# Fitting a helical minibinder to RadC

The site on RadC, a DNA repair protein from Sphaerochaeta, posed a problem of mixed chemistry. Leucines, methionines and phenylalanines lay among lysines and glutamates, so a binder had to cover greasy surface without stranding the charges beside it.

Target sequence: MRSEVMKKYENLKKQQLIDILVSMAVSETPSIGTPSEVYSRLIKCIPLEDFFFNEHFFSITLNGAHQVVDVHAITKGLVNRTLVHPREVFRPVILDNATAIVIAHNHPSGNLEPSMEDKDITMRLRQAGDILGIKVLDHLIFSPNGYHSMLENEEF

Starting binder, 66 residues: MSGSERRRRRERRRRKRRMLRSIDAMVARTEVNWLERRPGDPEIEAKFEEHKIVADLLKEAVRAEP

Modelled complex:
């Protein structure tokens, strides 16, 4: 059994092994409610090797029933006020005619705690959204094995 | 070897170590998510063993890179 499992994977390249490893972790994670549904969609959006090296920031558009309509990749690289600008976050949202979004980004380290920069970006985007009539419902920090919802943790 | 090549080499080694640690962290979280929630379930135990094998092979591939 163990040797048969080894034979199944032993000749695969690094990228294939990454894809499989993350897919296995996601397949057994329970999916309940909007944060978990968004997370399931997001984990498929990052090239899996890059997941360990770069921060990717997303805007997730929702319909009136708060169901995921689309996922928009906004930036790749260090998440900060300069790279994550309201005009870039909200451009695809406006084009989708959405009035509600979730924002999200990954931490390559696997640490799911929001940084002070994450909190600052959240506040700025919520304020911009309020002016535009687009409600920012949550900010998810995620990794291959799970997520931290700022709304669920009363940080929103 | 030039100074810029030494810096790039150190950066590659740091990235490699970071990736190895992240893989270990993923396996540790998967163990909690799967085994602690379904104690004694042989199907989940077998799936976790398979997950560990894939993680070990990935770490070998990462270590083998220049």
């Amino acid at each position: 059994m163990r040797s048969e499992v080894m034979k199944k994977y032993e000749n695969l390249k690094k990228q294939q092994l990454i894809d499989i490893l993350v897919s296995m972790a996601v397949s057994e994670t329970p999916s309940i409610g909007t944060p978990s549904e968004v997370y399931s969609r997001l984990i498929k959006c990052i090239p899996l090797e890059d997941f360990f090296f770069n921060e990717h920031f997303f805007s997730i558009t929702l319909n009136g029933a708060h169901q995921v309509v689309d996922v928009h990749a906004i930036t790749k690289g260090l998440v900060n006020r300069t790279l994550v600008h309201p005009r870039e976050v909200f451009r695809p949202v406006i084009l989708d005619n959405a009035t509600a979004i979730v924002i999200a980004h990954n931490h390559p380290s696997g640490n799911l705690e929001p940084s002070m920069e994450d909190k600052d970006i959240t506040m700025r985007l919520r304020q911009a959204g309020d002016i535009l009539g687009i409600k920012v419902l949550d900010h998810l920090i995620f990794s291959p094995n799970g997520y931290h919802s700022m709304l669920e943790n009363e940080e929103f | 070897m030039s100074g810029s090549e030494r810096r790039r080499r150190r950066e590659r080694r740091r990235r490699k170590r970071r990736m190895l640690r992240s893989i270990d962290a993923m396996v540790a979280r998967t163990e909690v998510n799967w085994l602690e929630r379904r104690p004694g379930d042989p199907e989940i135990e077998a799936k976790f063993e398979e997950h560990k094998i894939v993680a070990d092979l990935l770490k070998e591939a990462v270590r083998a890179e220049p």

The binder presented two helices to the site. At each step, its swaps were compared with the best design so far, the reference. All structures and binding outcomes here were computed, with no affinity measurements behind them.

## Step 1: E49L and L57A

In the second helix, binder E49 made no lasting target contact, while L57 lay against the target's M6, Y9, E10 and L17. The E49L/L57A variant showed essentially unchanged predicted binding and was not kept. L49 stayed clear of the target and A57 reached only L17, suggesting that the leucine's broad coverage was dispensable.

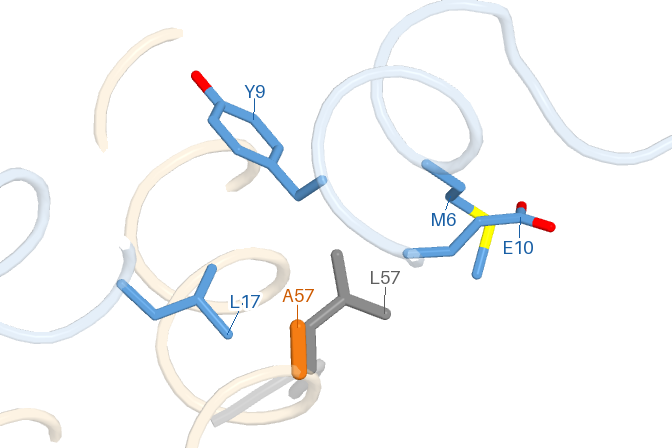
L57A near target M6, Y9, E10 and L17, with the old side chain gray, the new one orange and target residues blue. Throughout, dashed lines are the polar contacts of just the one model drawn; only those that persist from model to model count as bonds in the text.

## Step 2: R29P, W34Y and L57R

Binder R29 hydrogen-bonded to target N145, W34 rested on target M24 and E28, and L57 sat as before. R29P, W34Y and L57R together were a probable wash, so the reference stood. P29 only grazed N145, Y34 hydrogen-bonded to E28, and R57 touched L17 while bonding to the E10 backbone. New polar contacts may have offset the losses.

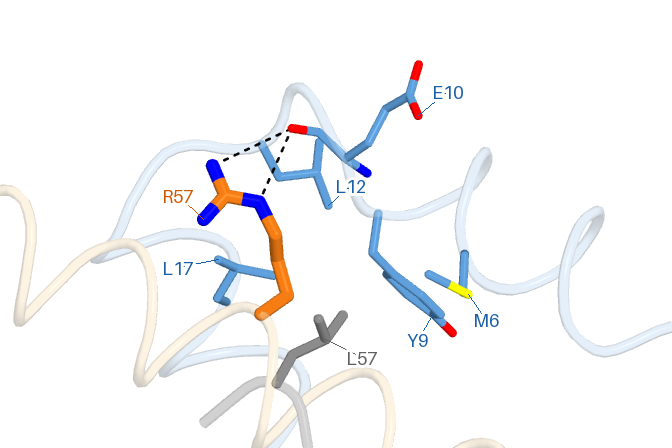
L57R among target M6, Y9, E10, L12 and L17.

## Step 3: E50F

Binder E50 contacted the target's V5, Y9 and M24, with a salt bridge to K8 and a hydrogen bond to Y9. Per the model, E50F moved binding neither up nor down, and it was dropped. The ring kept the packing and added target I20, apparently a fair trade for the polar bonds.

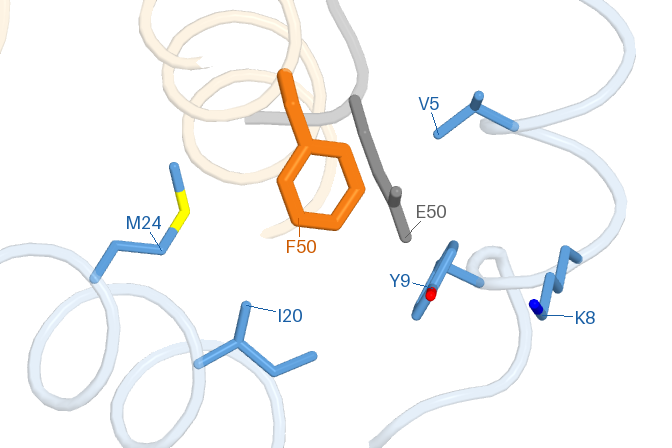
E50F with target V5, K8, Y9, I20 and M24.

## Step 4: I23L, N33H and E50H

Binder I23 brushed target L21 and F52, N33 bonded to the target's N145 backbone, and E50 paired with target K8. The I23L/N33H/E50H variant showed about the same predicted binding and was set aside. L23 settled against F52, H33 scarcely reached N145, and H50 kept the bond to target Y9. Again, the K8 salt bridge looked optional.

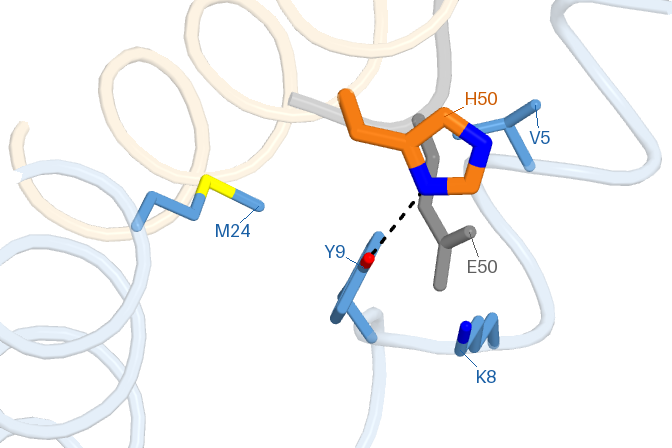
E50H beside target V5, K8, Y9 and M24.

## Step 5: R38A

Binder R38 formed a salt bridge with target E28. R38A came out as a probable wash, leaving the starting design as the reference. Alanine made no lasting contact, but binder K47 also paired with E28, perhaps making the arginine redundant.

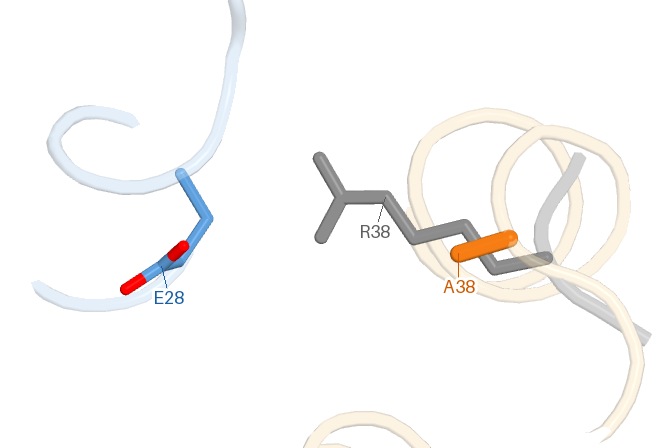
R38A and target E28.

## Step 6: M19L and A25M

In the first helix, binder M19 lay against target I18, F52 and F53, while binder A25 skimmed target N145. Modelled binding moved upward after M19L and A25M, and this became the reference. L19 met target L48 and E49, M25 took up F52, and binder R18 gained a salt bridge to target D50. The helix seemed to have reseated, with methionine covering the aromatic ring, though neither swap could be credited alone.

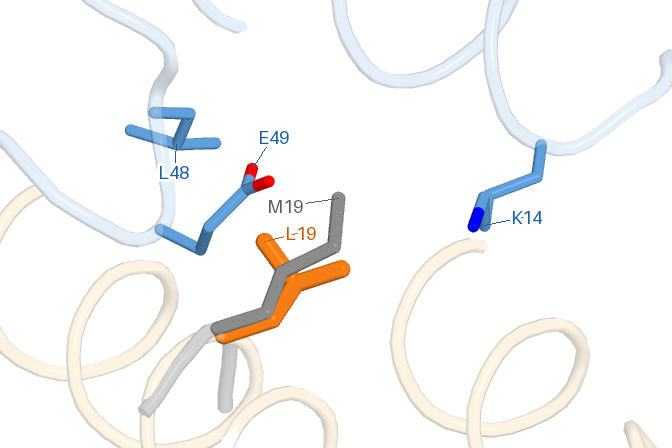
M19L near target K14, L48 and E49, with the old binder laid onto the new pose.

## Step 7: R18M and L58R

Binder R18 touched target E49 and F53 and paired with D50, while L58 nestled against target K14, L17 and I18. The R18M/L58R variant showed sharply reduced predicted binding and was discarded. The model could not place the binder reliably, leaving no contacts to interpret. Arginine among hydrophobic residues and beside a lysine was a plausible culprit, but R18M may have contributed.

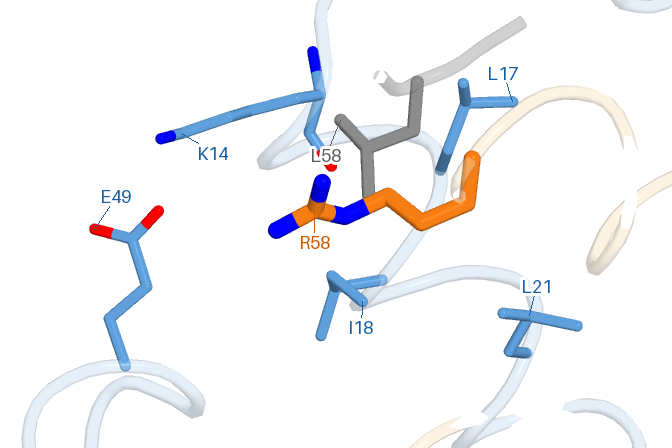
L58R with target K14, L17, I18, L21 and E49.

## Step 8: R18A, R29G and W34M

Binder R18 still paired with target D50, R29 now bonded to the target's S109 backbone, and W34 covered target M24 and E28. R18A, R29G and W34M were a probable improvement, and all were carried forward. A18 tucked against target E49, F52 and F53, G29 grazed N145, and M34 retained E28. Binder R15 took over the D50 salt bridge. Smaller side chains may have let the helix sit closer, but their contributions were not separated.

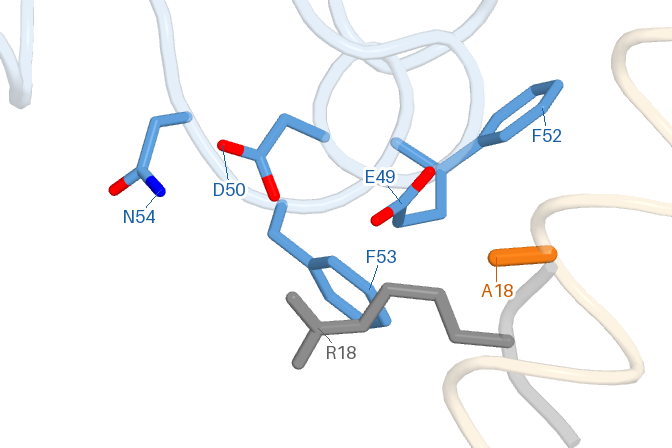
R18A among target E49, D50, F52, F53 and N54.

## Step 9: R15S

Binder R15 now supplied the salt bridge to target D50. Computed binding moved downward after R15S, so arginine stayed. Serine only brushed target E49, and neighbouring binder R14 and R21 lost their hold on target F53 and F52. A long, positive side chain probably helped position the helix on this acidic and aromatic patch.

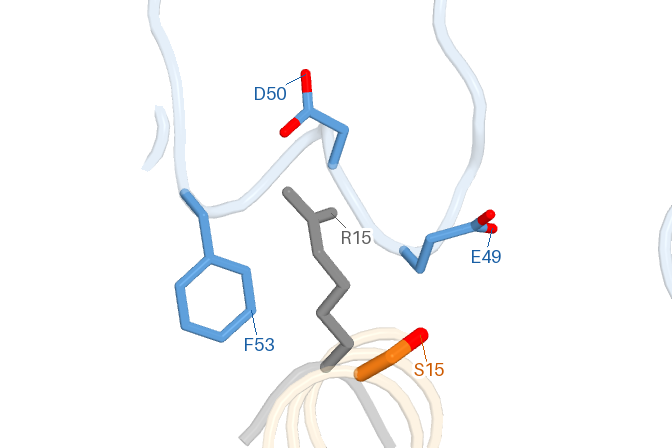
R15S near target E49, D50 and F53.

## Step 10: L58M

Binder L58 sat against target K14, L17 and I18. The L58M variant showed reduced predicted binding and was rejected. Methionine kept those neighbours and added target L21, so the contacts did not explain the decline. Perhaps the branched, less flexible leucine fitted better.

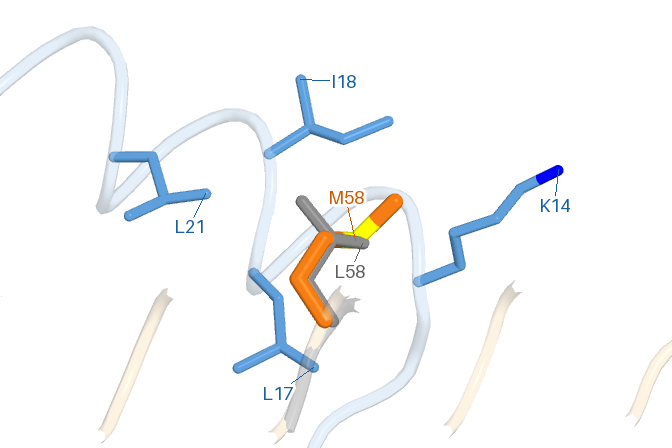
L58M against target K14, L17, I18 and L21.

## Step 11: S22A and M26L

Binder S22 touched target L48 and bonded to its backbone, while M26 lay among target L21, V22, A25, I43 and P144. S22A with M26L was a probable improvement and became the reference. A22 gave up the hydrogen bond but contacted both L48 and F52, and L26 kept methionine's neighbours except I43. Binder R21 gained a bond to the target's S109 backbone. Compact, helix-favoring hydrophobic residues likely suited this greasy stretch, although the swaps were tested only together.

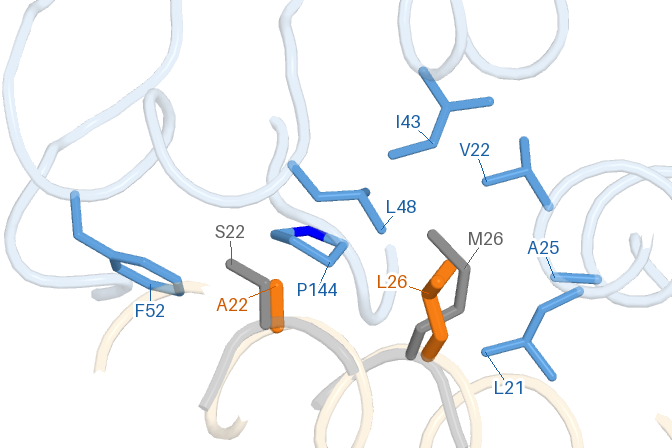
M26L and S22A with target L21, V22, A25, I43, L48, F52 and P144.

## Step 12: K47T and L57Q

Binder K47 paired with target E28, and L57 now touched target M6 and Y9. Per the model, binding fell after K47T and L57Q, and neither was kept. T47 hardly reached E28, and Q57 contacted only target L17. Since position 57 had tolerated alanine and arginine in other combinations, suspicion leaned toward threonine, which lacks the charge and is a poorer helix former.

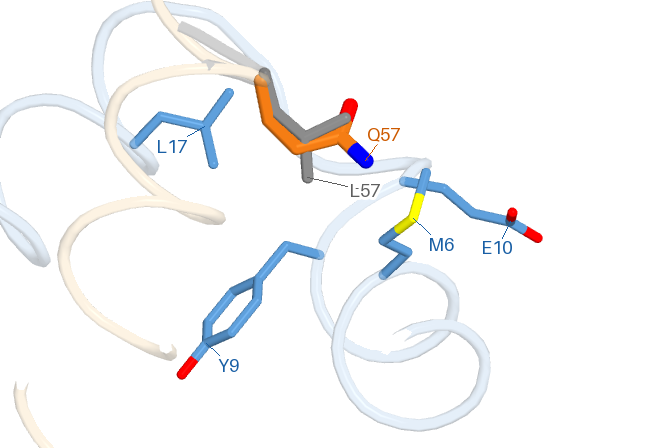
L57Q near target M6, Y9, E10 and L17.

## Step 13: A18I and G29Q

Binder A18 fitted against target E49, F52 and F53, and G29 skimmed target N145. The A18I/G29Q variant showed greatly reduced predicted binding, so the reference stood. I18 kept the phenylalanines but lost E49, while Q29 leaned on N145. Contacts shifted in both helices, suggesting that added bulk had disturbed the seating, though either swap could have been responsible.

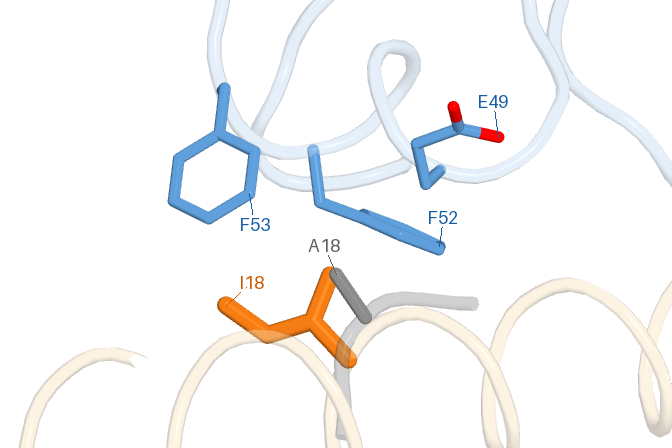
A18I beside target E49, F52 and F53.

## Step 14: V32R

Binder V32 had no persistent contact with the target. V32R was a probable improvement and was carried forward. Arginine reached the backbone of target N145 and hydrogen-bonded to it, plausibly securing an edge that valine could not. The gain came despite binder K47 losing its salt bridge to target E28, so that pair was apparently not essential.

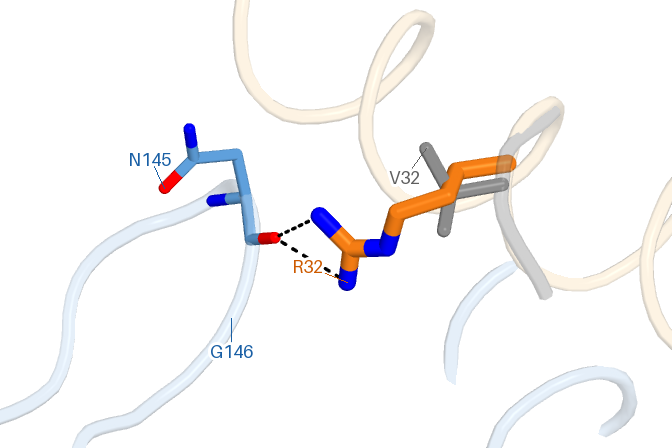
V32R with target N145 and G146.

## Step 15: A18G

Binder A18 now touched target E49 and F53. Modelled binding moved neither up nor down after A18G, and alanine was retained. Glycine made only glancing contact with target F52 and F53, suggesting that the methyl group's packing mattered little.

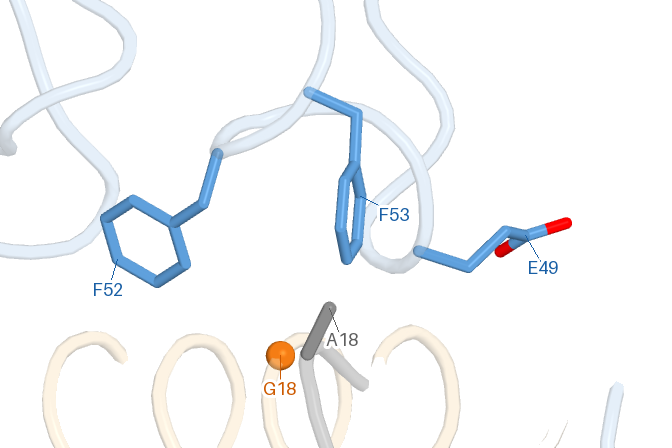
A18G near target E49, F52 and F53.

## Step 16: L19K, R21H and N33K

Binder L19 rested on target L48, R21 touched target F52 and bonded to the S109 backbone, and N33 lay against target E28. The L19K/R21H/N33K variant showed far weaker predicted binding and was dropped. K19 contacted target E49 in place of L48, H21 kept F52 but lost the hydrogen bond, and K33 touched E28 without forming a salt bridge. The lost hydrophobic contact and backbone bond were likely costs, but could not be disentangled.

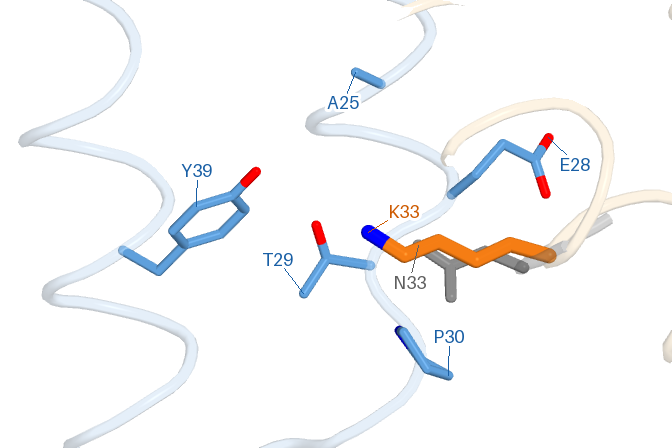
N33K among target A25, E28, T29, P30 and Y39.

## What this target wants from a binder

The best design came from step 14 and carried R18A, M19L, S22A, A25M, M26L, R29G, V32R and W34M. Its interface was confidently modelled, and its predicted binding was far better than that of the start.

Final binder: MSGSERRRRRERRRRKRALLRAIDMLVAGTERNMLERRPGDPEIEAKFEEHKIVADLLKEAVRAEP

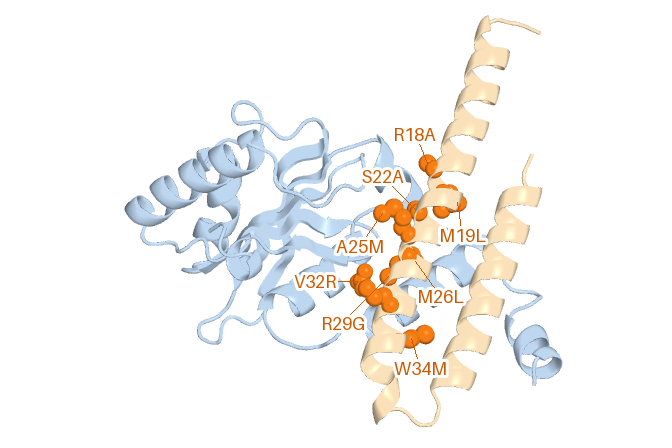
The final complex, with the target pale blue, the binder pale orange and side chains that differ from the start as orange spheres.

On the first helix, the predictions favored a hydrophobic face of L19, A22, M25 and L26, covering the target's L21, L48, F52 and P144, with a small residue at binder position 18. Arginines suited the borders: binder R15 by target D50 and F53, and R21 and R32 reaching the target backbone at S109 and N145. The clearest evidence was for R15 and R32, each tested alone.

On the second helix, binder I53, V54 and L58 covered the target's hydrophobic surface from V5 to L21, and the predictions preferred leucine to methionine at 58. Position 50 accepted a charged or aromatic side chain, and individual salt bridges to target K8 and E28 appeared expendable.

The predictions argued against shortening binder R15 to serine. Less certainly, because these swaps came in groups, they argued against positive charge at 19 or 58, histidine at 21, and the pairings of A18I with G29Q and K47T with L57Q.